# Nanobody design against an ArsR family regulator from Sphingomonas guangdongensis

Target, a DNA-binding transcriptional regulator: MVKAAFLSLDRRPTCRYRGTMEVSRAARLFAALGQETRLAAVRALAAADADGLASGRLAALLKVPANTLSAHLGILVGAGLVSSERRGTSIVYRAVPDVRALVSEALFGE

Starting nanobody, numbered sequentially along its chain: EVQLVESGGGLVQAGGSLRLSCVASGITVSDEDMAWYRQPPGNERDWVATIFDDITTYADSVKGRFTVSRDNAKNTLYLQMNSLEPEDTATYYCWDLQNDIWGQGTLVTVSS

Structure prediction before any mutation:
Amino acid sequence: MVKAAFLSLDRRPTCRYRGTMEVSRAARLFAALGQETRLAAVRALAAADADGLASGRLAALLKVPANTLSAHLGILVGAGLVSSERRGTSIVYRAVPDVRALVSEALFGE
Amino acid sequence: EVQLVESGGGLVQAGGSLRLSCVASGITVSDEDMAWYRQPPGNERDWVATIFDDITTYADSVKGRFTVSRDNAKNTLYLQMNSLEPEDTATYYCWDLQNDIWGQGTLVTVSS
Repeated sequence: MVKAAFLSLDRRPTCRYRGTMEVSRAARLFAALGQETRLAAVRALAAADADGLASGRLAALLKVPANTLSAHLGILVGAGLVSSERRGTSIVYRAVPDVRALVSEALFGE
Repeated sequence: EVQLVESGGGLVQAGGSLRLSCVASGITVSDEDMAWYRQPPGNERDWVATIFDDITTYADSVKGRFTVSRDNAKNTLYLQMNSLEPEDTATYYCWDLQNDIWGQGTLVTVSS
């Protein structure tokens, strides 16, 4: 609230401000995307079915080792770009539903 | 030039706890994306946990039992392991994702 109001420095008629993405969170989001494997993973997951991809399938698509991909996916999950869900013995990953809007908000402050 | 040295492994009974250390030189741990992996006997390395900035994420098999932390003054990454099970038996490695450097590992054996 206070930071959003401060950043606005608004002299116009009063309106209700919604929180915008903090610069530090936006910077973290871009840091998570700023690695070749992680960017490729988000692109592949955003293009995949709503059902997502298992990590082994994703590793095959990206042509990277499956075991090291897991650490990168952990970063993407922690950054809020990707979600995971256990399905039996497999973990399925998805781009978050509004990943396009999330990235736009991070870049433009919407 | 960059070195990671794990320690703190050993023999522990099921249900016990152990804290692993990964001491880094040539890098600053708080600036790196770091991960813990483990290699069970006769198997490939499996991901355990990742730390990115101050955010930690965990493999499902260890979630709620293992915690990653760091001590910036000692340039050390930690893995606190609680409620250990025999399937946690493995050599544990820390990994610096940015420099692609692994430690030599520390063996954890969990007896039933």

All structures and binding effects described here came from computation, and none is an experimental observation.

## CDR1 and CDR2 around the target's I75

Trial 1 combined D33E in CDR1 with T50L and F52W in CDR2, and was predicted to bind far worse than the starting design. In that parent, the binder's D33 formed a salt bridge with the target's R38, T50 lay against the target's I75, and F52 covered its R28, A31, A32 and I75. The variant had no reliable pose. Enlarging all three side chains around I75 may have crowded the site.

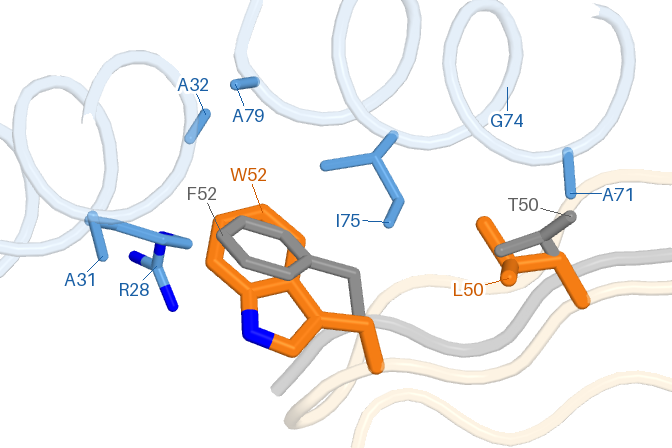
F52W and T50L near the target's R28, A31, A32 and I75, with old side chains in gray, new ones in orange and target residues in blue. The close-ups each come from a single predicted structure, whose polar contacts are dashed; some don't hold up in repeat predictions, and the text doesn't count them.

Trial 2 made T50S alone, which was expected to help, and this design became the parent. Threonine had packed against the target's I75, whereas serine hydrogen-bonded to the backbone of its A71. Removing the methyl group plausibly let the hydroxyl reach the helix.

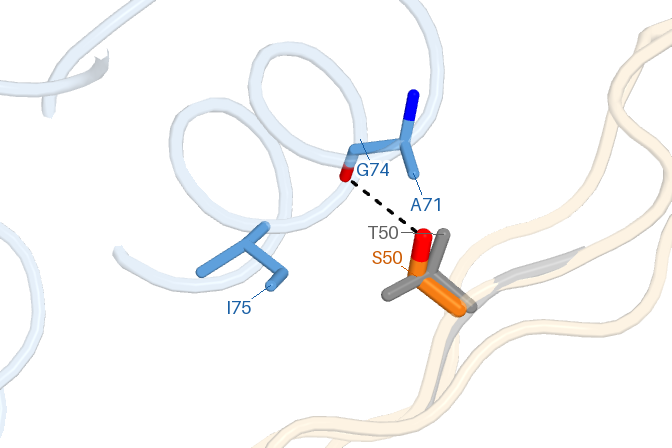
T50S beside the target's A71, G74 and I75.

Trial 3 brought together D33E and A35Q in CDR1 and I55D in CDR2, giving what was expected to be a much weaker binder. The parent's A35 only grazed the target's A71, while I55 rested on the target's R28 and G78. No dependable pose emerged. Glutamine may have lacked room, or aspartate may have been a poor replacement for a nonpolar contact.

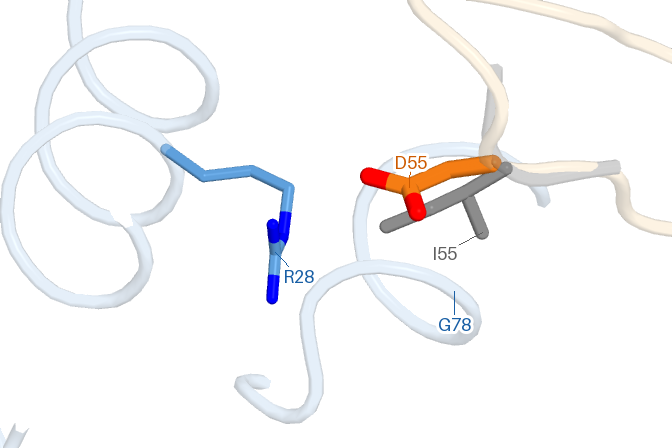
I55D laid onto the parent's pose, near the target's R28 and G78.

## The nonpolar contacts of CDR2 and CDR3

In trial 4, F52M, I55M and the CDR3 substitution L97M were together predicted to bind better, and all were carried forward. The binder's M52 kept the phenylalanine's partners. M55 added the target's I75 and A79 to R28 and G78, and M97 added I75 to A71 and H72. Elsewhere, the binder's S50 gained contact with I75, and its framework Y37 gained a hydrogen bond to the target's T68 backbone. Flexible, unbranched methionines probably fitted around I75 more closely, though no single substitution could be credited.

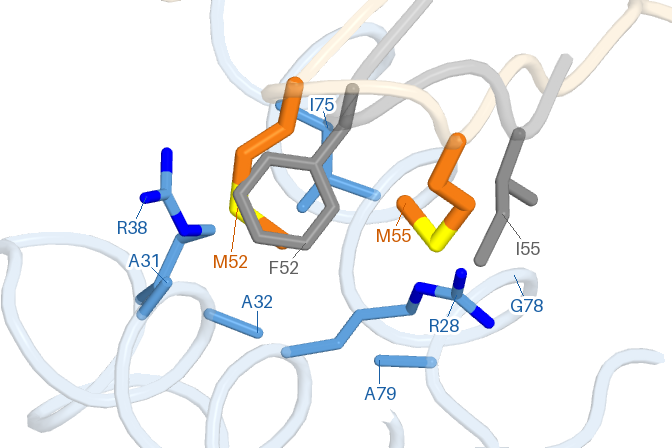
F52M and I55M among the target's R28, A31, A32, I75, G78 and A79.

Trial 5 introduced M52L, M97A and N99E, a set expected to hurt badly. Leucine kept the target's A31 and I75 but lost R28 and A32. Alanine gave up the methionine's packing on the target's A71, H72 and I75, and merely brushed H72. Position 99 in CDR3 had no stable contact before or after. The binder's W95 picked up H72, but M55 lost I75, so thinner nonpolar coverage was the likely cost.

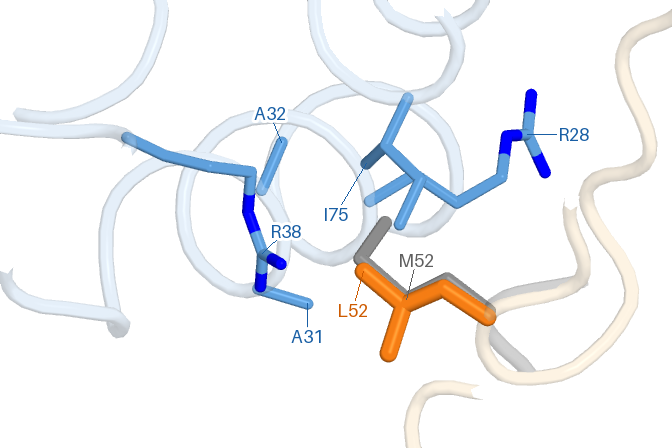
M52L near the target's R28, A31, A32 and I75.

## The CDR2 loop along the target's A71 to A79

Trial 6, with D33Y, M55Y and the CDR2 substitution T57K, was predicted to bind far worse and could not be placed with confidence. Tyrosine at 33 removed the charge that paired with the target's R38. The parent's M55 and T57 sat against the target's G78 and G74 respectively, with T57 also hydrogen-bonding to the G74 backbone. Glycines let a partner come very close to a helix, which may have left little room for tyrosine or lysine.

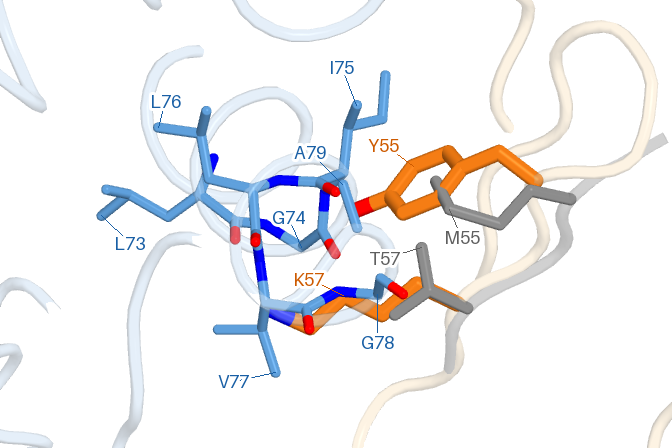
M55Y and T57K laid onto the parent's pose, beside the target's G74, I75, G78 and A79.

Trial 7 made S50T, M52L and T57V, and the result was expected to be a weaker binder. T50 and V57 still touched the target's I75 and G74, but the hydrogen bonds to its A71 and G74 backbones disappeared. Valine resembles threonine in shape but has no hydroxyl. The binder's L52 lost R28 and its W95 lost A71, while its R45 backbone gained a hydrogen bond to the target's N67. The change at 50 reversed trial 2 and probably contributed.

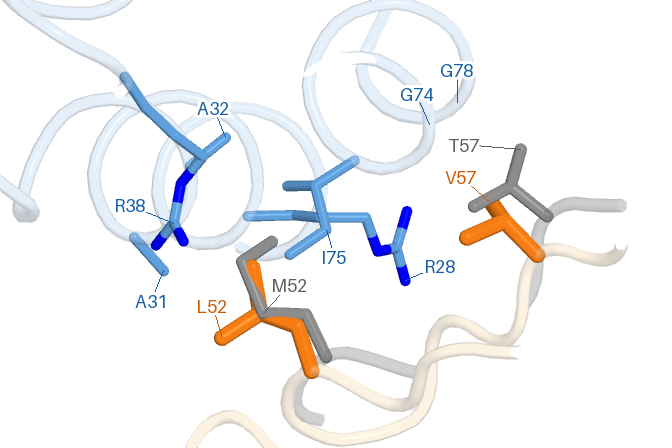
M52L and T57V near the target's A31, A32, G74 and I75.

For trial 8, D33Y, M52F and M55Y were expected to hurt severely, and no trustworthy pose was found. The acid facing the target's R38 was again removed, and rigid rings replaced two methionines that packed on its I75. Phenylalanine at 52 had been accommodated in the starting design, which made the tyrosines the likelier cause.

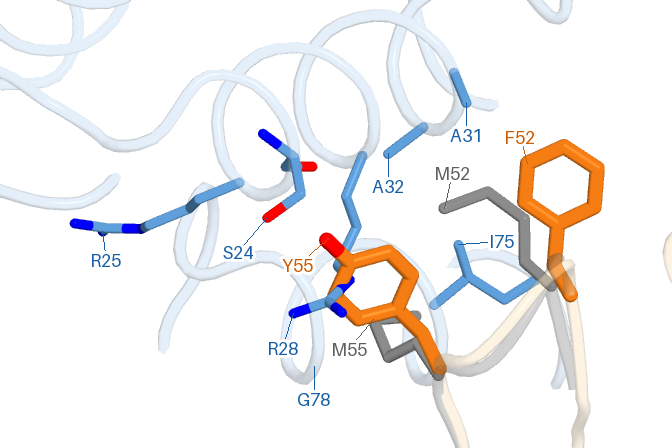
M55Y and M52F laid onto the parent's pose, near the target's R28, A31, I75 and G78.

Trial 9 combined S50G, M52F and D54Y, all in CDR2, and was predicted to bind much worse. The parent's S50 hydrogen-bonded to the target's A71, and its D54 formed a salt bridge with the target's R28. Neither glycine nor tyrosine could supply the same chemistry. With the pose uncertain, these losses were only a possible explanation.

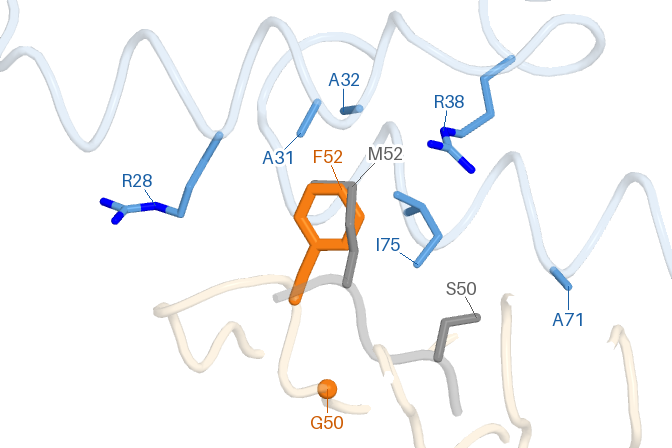
M52F and S50G near the target's A31, A32, A71 and I75.

A35L, S50N and T57I made up trial 10, which was expected to be a far weaker binder and had no reliable pose. Leucine and asparagine added bulk where small residues had faced the target's A71. Isoleucine removed the hydroxyl that had served the target's G74 backbone. Crowding and lost hydrogen bonding may both have mattered.

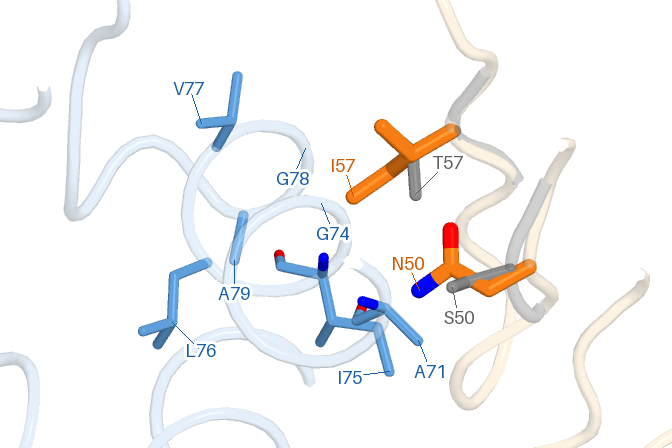
T57I and S50N laid onto the parent's pose, along the target's A71, G74, I75 and G78.

## Charged positions in CDR1 and CDR3

Trial 11 joined D33E to Q98D and N99R in CDR3, and was predicted to bind better, so it became the parent. Glutamate kept the salt bridge with the target's R38. Positions 98 and 99 had no persistent target contact in either form, and the binder's Y37 lost its hydrogen bond to the target's T68. The contacts did not explain the gain. The result did suggest that D33E alone had not caused the losses in trials 1 and 3.

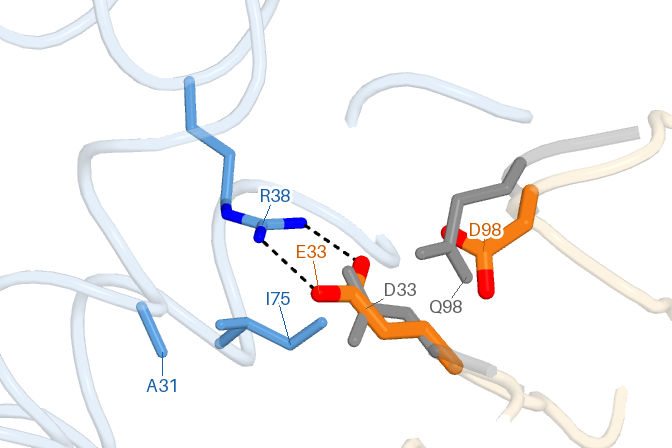
D33E and Q98D, with the target's A31, R38 and I75.

## CDR2 between the target's R28 and G74

In trial 12, D53W, M55Q and T57Q, all in CDR2, were expected to hurt greatly. Tryptophan packed on the target's A31, which aspartate had hardly reached. Q55, however, kept only the target's R28, losing I75, G78 and A79. Q57 touched G74 and I75 but lacked the hydrogen bond to G74. The binder's S50 lost its hydrogen bond to A71 and W95 lost its packing there, although Y37 regained the target's T68. The added contacts apparently could not offset the central losses.

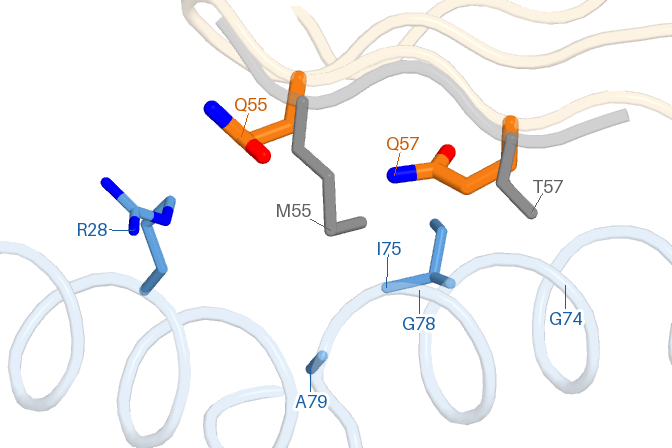
M55Q and T57Q beside the target's R28, G74, I75, G78 and A79.

Trial 13 tested S50E, M52E and the CDR3 substitution W95F, and the variant was predicted to bind far worse. Its placement was uncertain. The glutamates put charges where the parent met the target's nonpolar A31, A32, A71 and I75, and burying them would probably be costly. Phenylalanine also offered less surface than the tryptophan that had covered the target's T68 and A71.

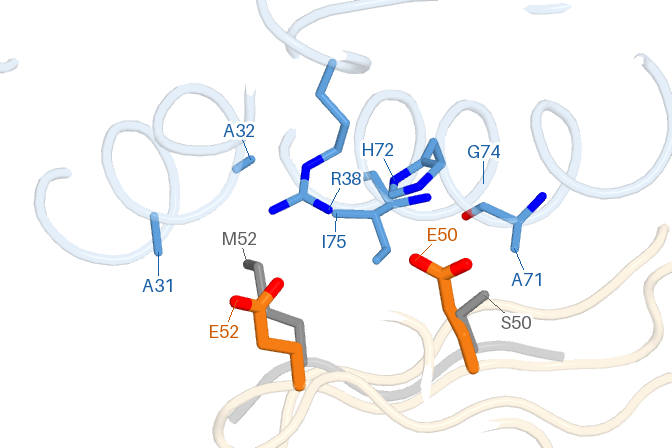
M52E and S50E laid onto the parent's pose, near the target's A31, A32, A71 and I75.

Trial 14 made only M55T, yielding what was expected to be a much weaker binder. Methionine had spanned the target's R28, I75, G78 and A79, while threonine reached only G78. The binder's E33 gained contact with I75 as S50 lost it. This single substitution was the clearest evidence that position 55 needed reach and nonpolar surface.

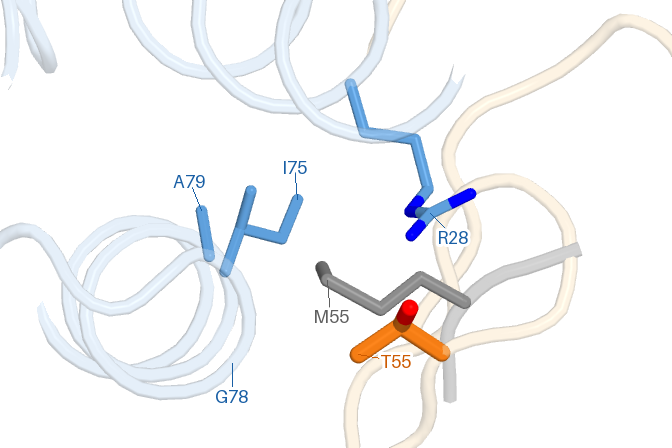
M55T near the target's R28, I75, G78 and A79.

With S50G, M52R and T57A, trial 15 was predicted to bind much worse, and no convincing pose was obtained. The substitutions at 50 and 57 removed the hydroxyls that had served the target's A71 and G74 backbones. Arginine also brought a positive charge to the nonpolar patch at the target's A31, A32 and I75, where the nearby R28 and R38 may have repelled it.

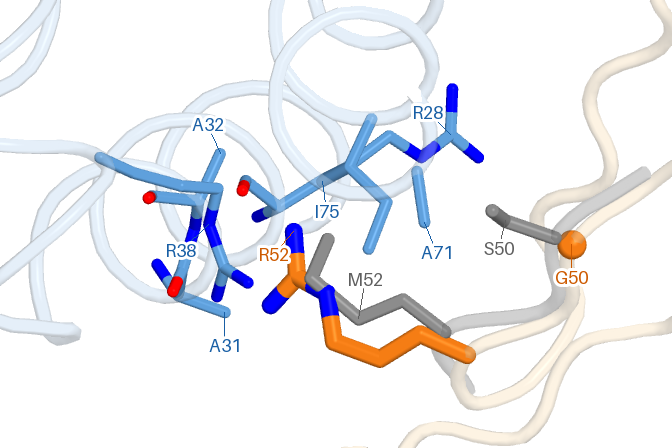
M52R and S50G laid onto the parent's pose, near the target's R28, A31, R38, A71 and I75.

Trial 16 made D53E alone, which was expected to leave binding about the same, and the parent was kept. Both acids only skimmed the target's A31, though the binder's T57 gained contact with the target's I75. Position 53 seemed peripheral enough to tolerate the extra length.

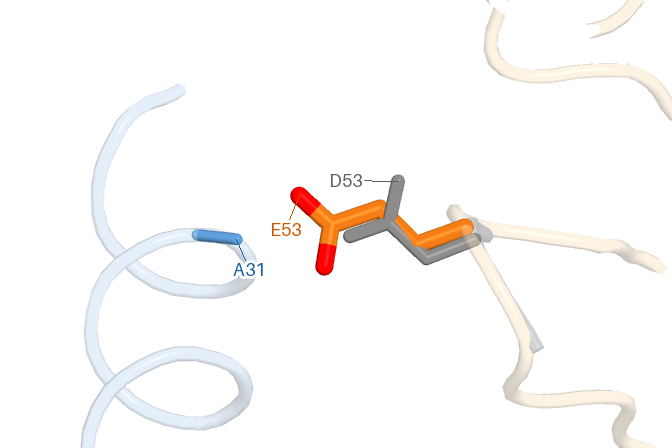
D53E beside the target's A31.

Trial 17 combined S50W, M52V and T57I, and was expected to hurt considerably. The pose shifted. Tryptophan took over the target's A31, A32 and I75, leaving V52 scarcely in contact, and I57 moved from the target's G74 to G78 and A79. Neither 50 nor 57 kept its hydrogen bond. The binder's M55 traded I75 and G78 for A27 and A31, and its W47 traded S70 for I75. The bulky ring probably pushed the loop out of register.

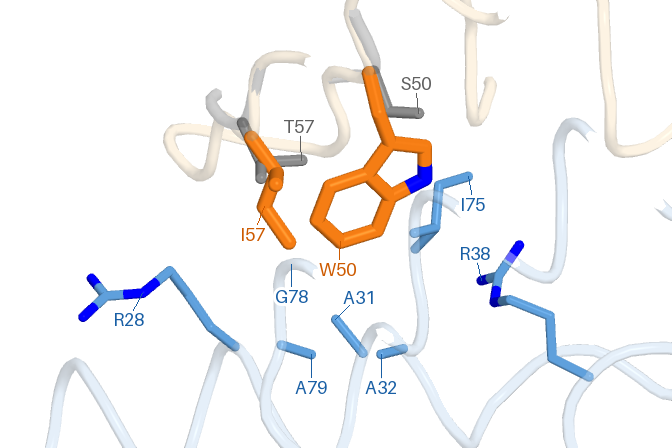
S50W and T57I with the old binder laid onto the new pose, near the target's A31, A32, I75, G78 and A79.

## The interface as a whole

The best design came from trial 11 and carried D33E, T50S, F52M, I55M, L97M, Q98D and N99R. It was predicted to bind far better than the starting nanobody, with a confidently modelled interface.

Final nanobody: EVQLVESGGGLVQAGGSLRLSCVASGITVSDEEMAWYRQPPGNERDWVASIMDDMTTYADSVKGRFTVSRDNAKNTLYLQMNSLEPEDTATYYCWDMDRDIWGQGTLVTVSS

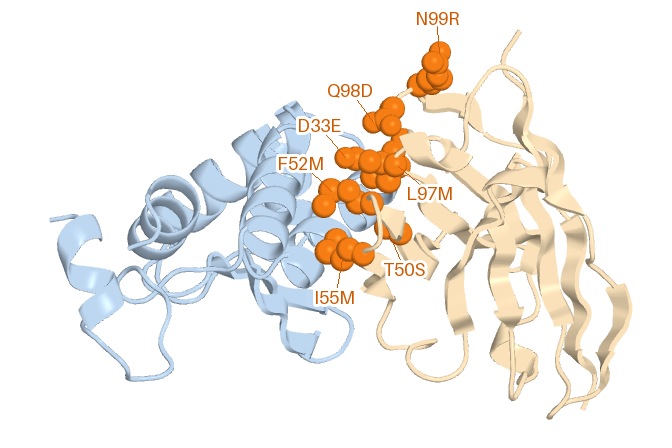
The whole final complex, with the target in pale blue, the binder in pale orange and the side chains that differ from the start as orange spheres.

The predictions favored flexible nonpolar side chains around the target's I75, supplied by methionines at binder positions 52, 55 and 97. Position 55 had the most direct support, and needed to reach across the target's R28, I75, G78 and A79. Small hydroxyl residues were preferred against the helix, with the binder's S50 bonding to the backbone of the target's A71 and T57 to that of G74. An acid at binder position 33 paired with the target's R38.

The binder's Y37, W47 and W95 covered the target's N67, T68, S70, A71 and G74 in the final model, although none was tested alone. The predictions argued against shortening position 55 or making it polar. Less directly, since those substitutions came in groups, they also disfavored bulk at 35 and 50, charge at 50 and 52, and loss of the acid at 33 or the hydroxyls at 50 and 57.